# Editing a minibinder against a bacterial SCP2 domain-containing protein

Target, a bacterial SCP2 domain-containing protein: MFDWNGVKTKANSDGEFGIHARMWDSTLRISIGDEKTRIDIEGGTIREIQDWYGGGPTDLAISASQQDWDELLRAVPKPFYQDLYPASIHHGFEITGDRDNYCAYYPAIRRLIEILREVRNAEV

Starting binder: SGGLQREAEEILEEIRKRAKGKAKKEAEEAIEQIRELMKFFGKGVPEMDILFALDYYARKIKGLKAPEILEYAERLLEVIRRMMEEAQ

Every structure and outcome here was computed, and none was measured at the bench.

## Trial 1: E36G+V45W

Judged against the starting design, E36G+V45W conferred greatly diminished predicted binding. The binder's loop residue V45 had rested against target F80, while E36 in helix 2 only grazed target P79. The variant could not be placed reliably on the target. Tryptophan may have crowded F80, or glycine may have loosened the helix.

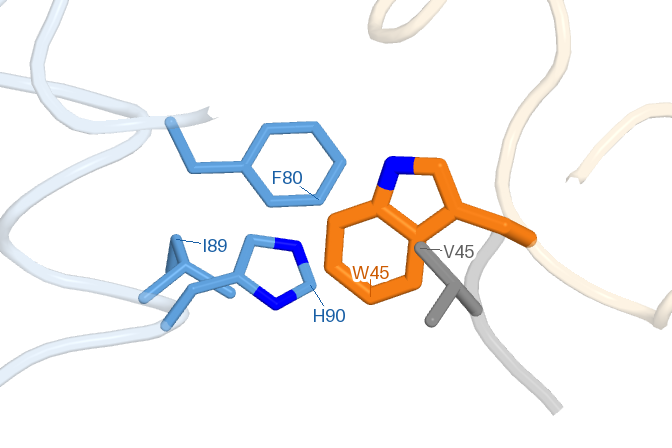
V45W near target F80, I89 and H90, with the old side chain in gray, the new one in orange and target residues in blue. Here and below, any dashes link polar atoms that lie close in one sampled model; the text goes by what most predictions agree on, which may be fewer bonds.

## Trial 2: Q33F

As modelled, Q33F in the binder left binding about where it was. The glutamine in helix 2 had touched target P79, whereas phenylalanine lay along the target loop from V76 through P79. That broader contact brought no clear benefit, and the edit was not kept.

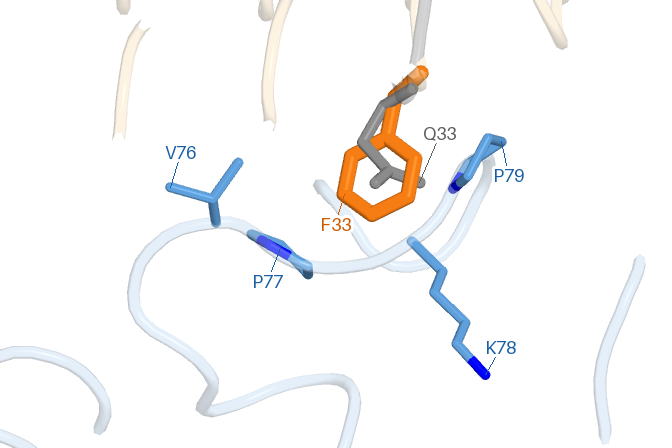
Q33F beside target V76, P77, K78 and P79.

## Trial 3: L37F

For L37F, the predicted direction of binding was sharply downward. L37, in binder helix 2, had nestled against both P79 and F80 of the target, and with phenylalanine no dependable complex emerged. Since both side chains are hydrophobic, the likely problem was shape, with a rigid ring fitting poorly into the space leucine had occupied.

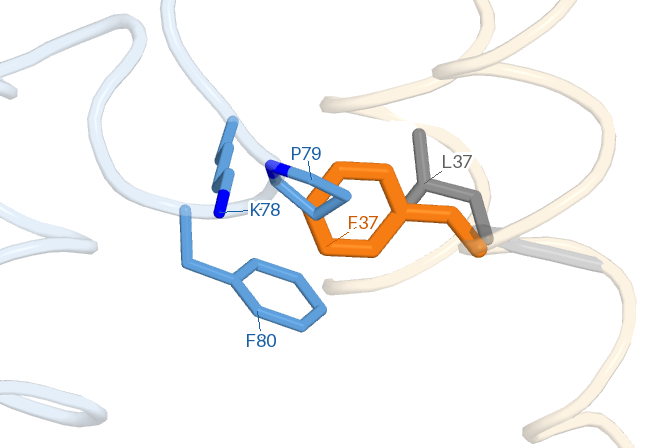
L37F laid onto the earlier design's pose, with target K78, P79 and F80.

## Trial 4: Y56I

Bearing Y56I, the binder was predicted to bind far less strongly. The tyrosine in helix 3 had leaned on target Q82, and the variant's placement was too uncertain to interpret. Isoleucine offers no flat face to a glutamine amide and branches close to the backbone, and either feature could have mattered.

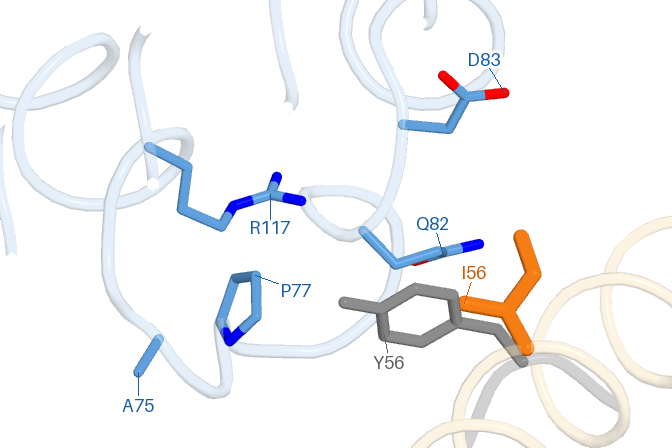
Y56I with target A75, P77, Q82, D83 and R117.

## Trial 5: E26I

The E26I variant was expected to bind more avidly than the running best, until then the starting design. The glutamate in helix 2 had made no consistent contact, but isoleucine packed against target V76. Giving that valine a nonpolar partner plausibly explained the gain, and E26I was carried forward.

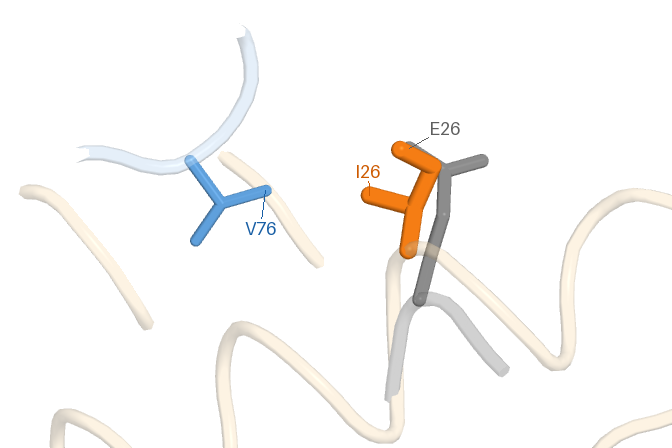
E26I next to target V76.

## Trial 6: Q33V+D49Y+Y56Q

The Q33V+D49Y+Y56Q variant lost predicted affinity and was set aside. Binder V33 touched target P79. In helix 3, Y49 retained the aspartate's hydrogen bond to target H90 while spreading over target F80, Y85, P86 and H90. However, binder Y56 had packed against target Q82 and, in the running best, hydrogen-bonded to target R117, whereas Q56 only brushed target Q82 and D83.

Elsewhere, binder Y57 gained packing against target P77 and Q82, but binder V45 and A53 came off target F80. Binder K60 lost its packing against target V76 and sat near the like charge of R117. The new contacts may have come at the expense of more useful ones.

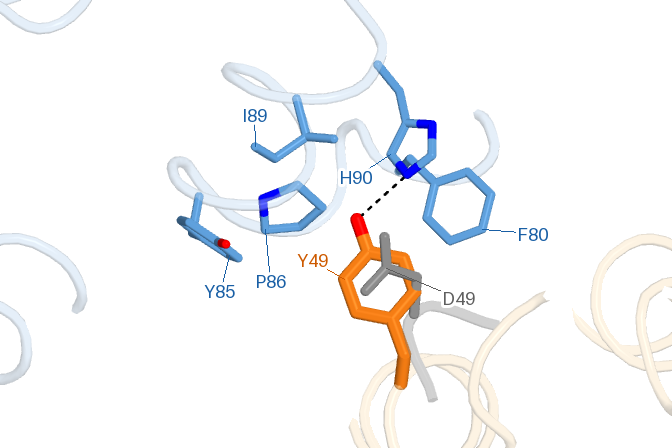
D49Y among target F80, Y85, P86, I89 and H90.

## Trial 7: P46S+K60W

Compared with the running best, P46S+K60W gave much poorer computed binding. K60 in binder helix 3 had done two jobs, hydrogen-bonding to the backbone of target A75 and lying against target V76. The binder's loop residue P46 had scarcely reached target H90. No trustworthy arrangement was found for the variant, perhaps because the indole was too bulky or because serine relaxed the loop.

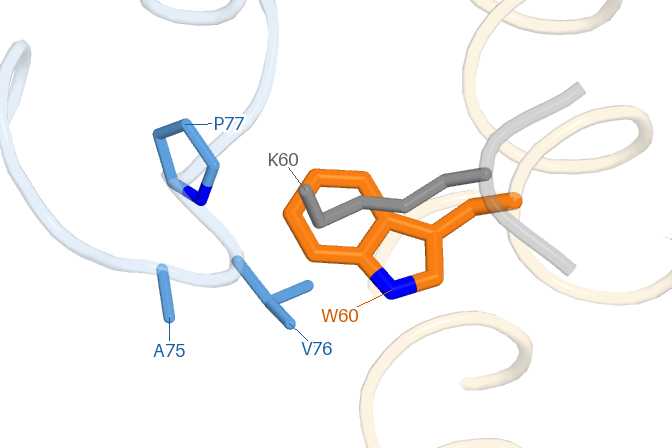
K60W by target A75, V76 and P77.

## Trial 8: D49Y+Y57F+K60W

In the prediction, D49Y+Y57F+K60W in the binder weakened binding severely and left its position on the target unresolved. Each original helix 3 residue had made hydrogen bonds: D49 to target H90, Y57 to the backbone of target P77 and K78, and K60 to the backbone of target A75. Polar groups were removed and bulk was added together, so no single cause could be assigned.

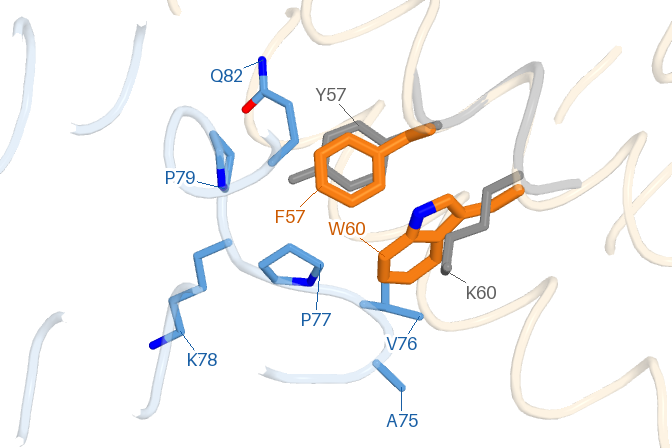
K60W and Y57F laid onto the earlier design's pose, with target A75 through P79 and Q82.

## Trial 9: D49N+K60I

With D49N+K60I, modelled binding moved steeply downward. Binder N49 lost the hydrogen bond to target H90, only skimming that residue and F80. Binder I60 still met target V76 but could not hydrogen-bond to A75. Binder A53 also lost its packing against target F80, although binder Y57 picked up target P77. The missing polar contacts may have contributed, as may the branched shape of isoleucine.

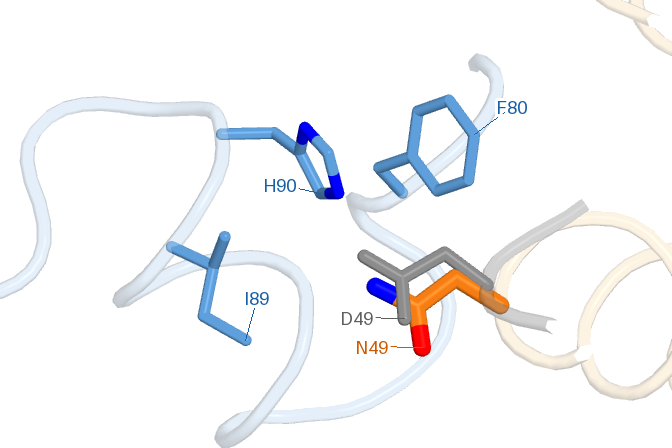
D49N near target F80, I89 and H90.

## Trial 10: Y56A

Carrying Y56A, the binder was predicted to hold the target less strongly. Alanine still touched target Q82, and binder Y57 gained both packing and a hydrogen bond there, but the ring at position 56 and its bond to target R117 were gone. Together with Y56I, this suggested that the site preferred an aromatic side chain.

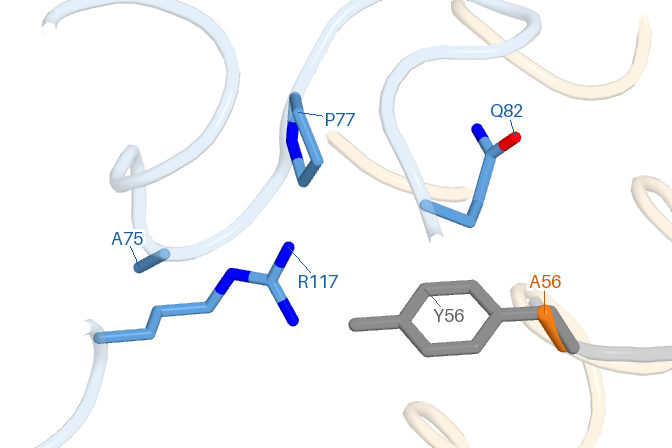
Y56A with target A75, P77, Q82 and R117.

## Trial 11: A30T+E47D+F52N

The A30T+E47D+F52N variant was expected to bind more tightly than the running best, and all three edits were carried forward. The contacts did not explain why. Both before and after, binder position 30 in helix 2 grazed target V76, position 52 in helix 3 grazed target Q82, and position 47 had no stable partner. Binder Y57 even lost its packing against target V76.

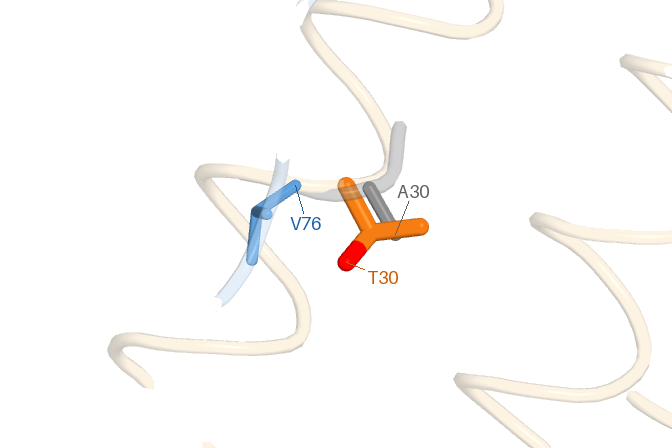
A30T beside target V76.

## Trial 12: Y57F+K60G

The Y57F+K60G variant roughly kept its predicted affinity and was not adopted. Binder F57 gave up the hydrogen bonds to the backbone of target P77 and K78, packing instead against target V76, P77 and Q82. Binder G60 retained neither of the lysine's contacts. These backbone hydrogen bonds thus appeared dispensable in this pairing, possibly because the ring's new packing compensated.

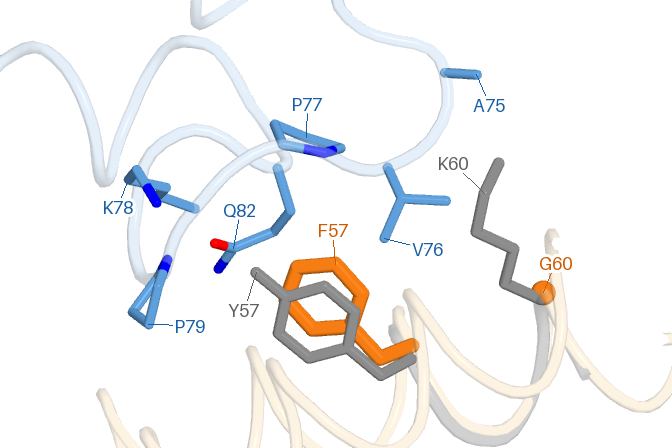
Y57F and K60G along target A75 through P79 and Q82.

## Trial 13: Q33D+F40I+D49Y

Set against the running best, Q33D+F40I+D49Y conferred far weaker predicted binding, with no credible docking geometry. Binder Q33 had lightly bordered target V76 through P79, binder F40 had packed against target F80, and binder D49 had bonded to target H90. A carboxylate beside a largely nonpolar loop, a branched residue at 40 or a large ring at 49 could each have been responsible.

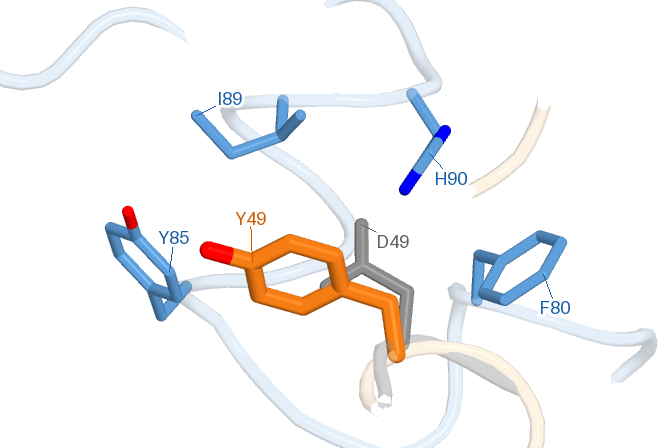
D49Y laid onto the earlier design's pose, with target F80, Y85, I89 and H90.

## Trial 14: E29F+L37M+Y56E

As computed, E29F+L37M+Y56E in the binder greatly weakened binding. The edits disturbed separate supports at once: E29 against target V76, L37 against target P79 and F80, and Y56 against target Q82 and R117. The new contacts could not be read with confidence. Losing the ring at 56 was consistent with earlier losses, though its share here was unknown.

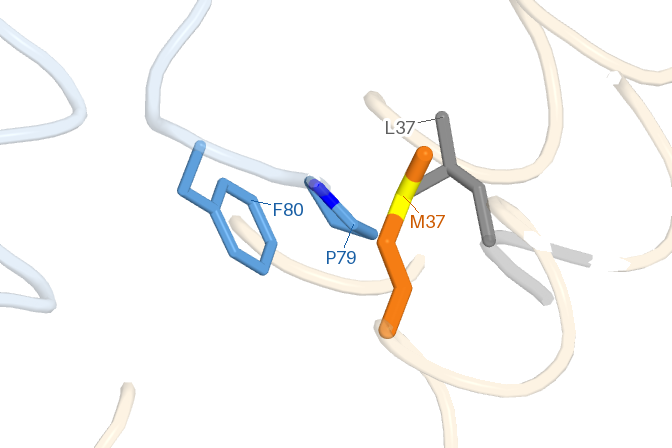
L37M next to target P79 and F80.

## Trial 15: I26V+Y56P

For I26V+Y56P, predicted binding fell a long way. The shorter V26 no longer held contact with target V76, and P56 had no lasting partner. Binder D49 lost its hydrogen bond to target H90, which met binder V45 instead, while target Q82 engaged binder Y57 and the backbone of A53. Proline lacks a backbone amide hydrogen and may have distorted helix 3, which would fit this wider rearrangement.

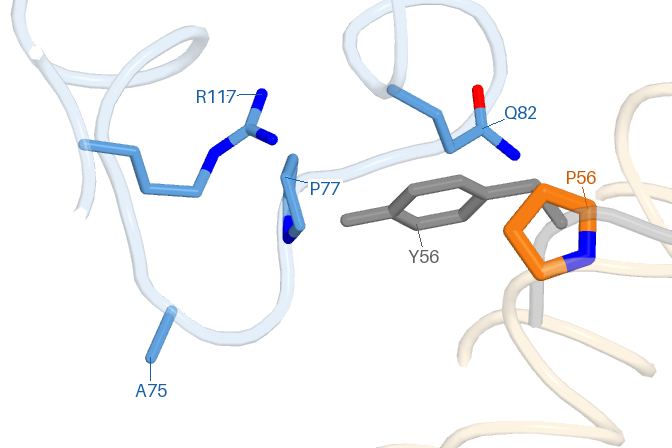
Y56P with target A75, P77, Q82 and R117.

## Trial 16: E29M+T30M+K60T

With E29M+T30M+K60T, the binder was modelled as binding much less strongly. Both methionines in helix 2 packed against target V76, but binder I26 lost its contact there, and binder T60 held neither that valine nor target A75. The methionines may have displaced a better partner for V76, although their effect could not be separated from that of the threonine.

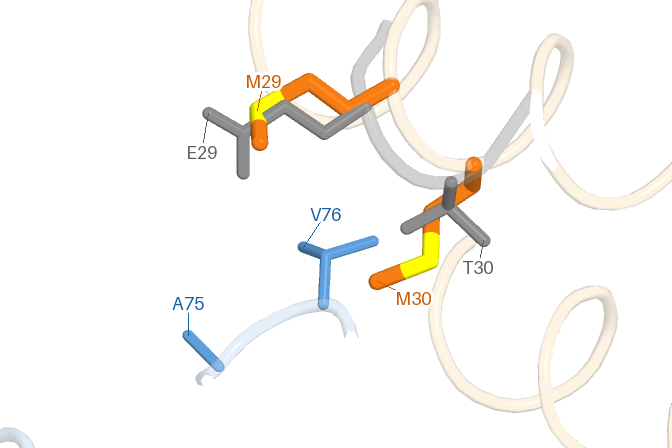
E29M and T30M near target A75 and V76.

## Trial 17: F40M+Y56W

The F40M+Y56W variant was predicted to bind more avidly than the running best and replaced it. Binder M40 kept the contact with target F80 and added P79. Binder W56 gave up the hydrogen bond to target R117 but covered target P77 as well as Q82. A flexible methionine and a broad indole both plausibly suited the nonpolar proline rings, though neither edit was tested alone.

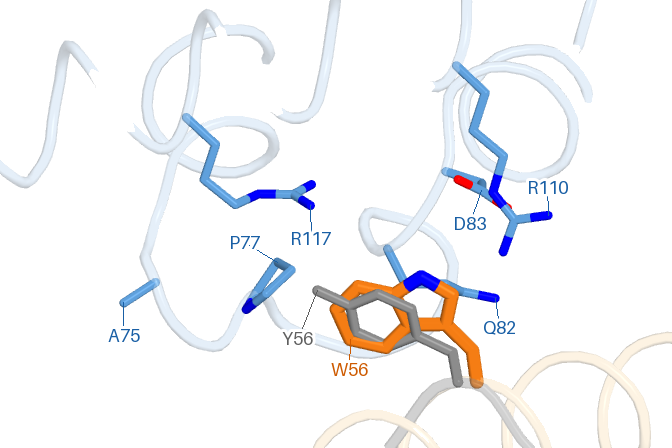
Y56W among target A75, P77, Q82, D83, R110 and R117.

## Trial 18: T30Y+A53W

The T30Y+A53W variant lost a great deal of predicted affinity, and no convincing complex was obtained. A53 in binder helix 3 had sat directly against target F80, while binder T30 only skirted target V76. Where a methyl group already reached the target, tryptophan probably lacked room, although the tyrosine may also have interfered.

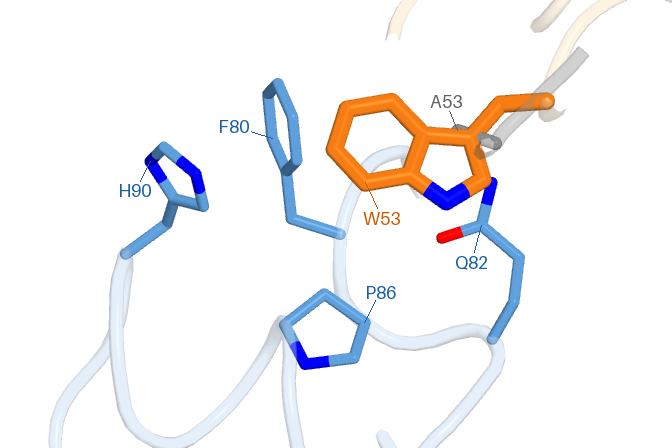
A53W with target F80, Q82, P86 and H90.

## The final design and what the target wants

The overall best design came from trial 17 and carried E26I+A30T+F40M+E47D+F52N+Y56W. Its predicted binding was far better than that of the start, and its interface was modelled with confidence.

Final binder: SGGLQREAEEILEEIRKRAKGKAKKIAEETIEQIRELMKMFGKGVPDMDILNALDWYARKIKGLKAPEILEYAERLLEVIRRMMEEAQ

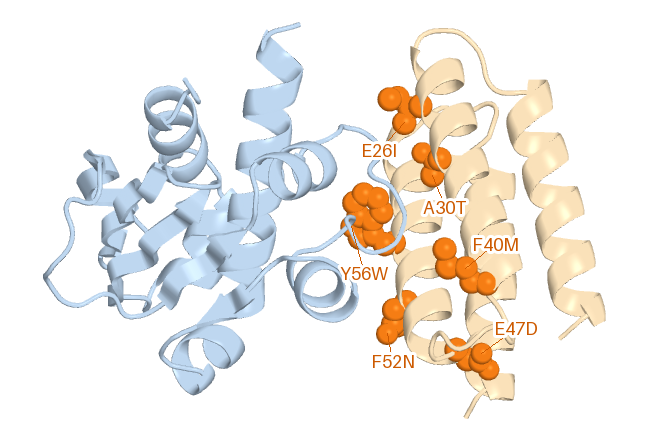
The whole final complex, with the target pale blue, the binder pale orange and side chains that differ from the start as orange spheres.

The predictions favored a binder that fitted closely around the target loop from A75 to Q82. On binder helix 2, that meant isoleucine at 26 joining E29 against target V76, with leucine at 37 and a hydrophobic residue such as methionine at 40 covering target P79 and F80. The binder's small V45 and A53 completed the packing around F80.

On binder helix 3, they favored a broad aromatic at 56 against target Q82, with tryptophan also reaching target P77, and aspartate at 49 facing target H90, although 49 was never changed alone. Binder Y57 and K60 supplied hydrogen bonds to the target backbone, but could be exchanged together for phenylalanine and glycine at little predicted cost.

The predictions most clearly disfavored phenylalanine at binder position 37 and loss of the ring at 56. On the weaker evidence of combined edits, they also argued against tryptophan at 45, 53 or 60, isoleucine or threonine at 60, and tyrosine or asparagine at 49. Extra contact alone was not enough, and it tended to fare poorly when existing packing against target V76 or F80 was lost.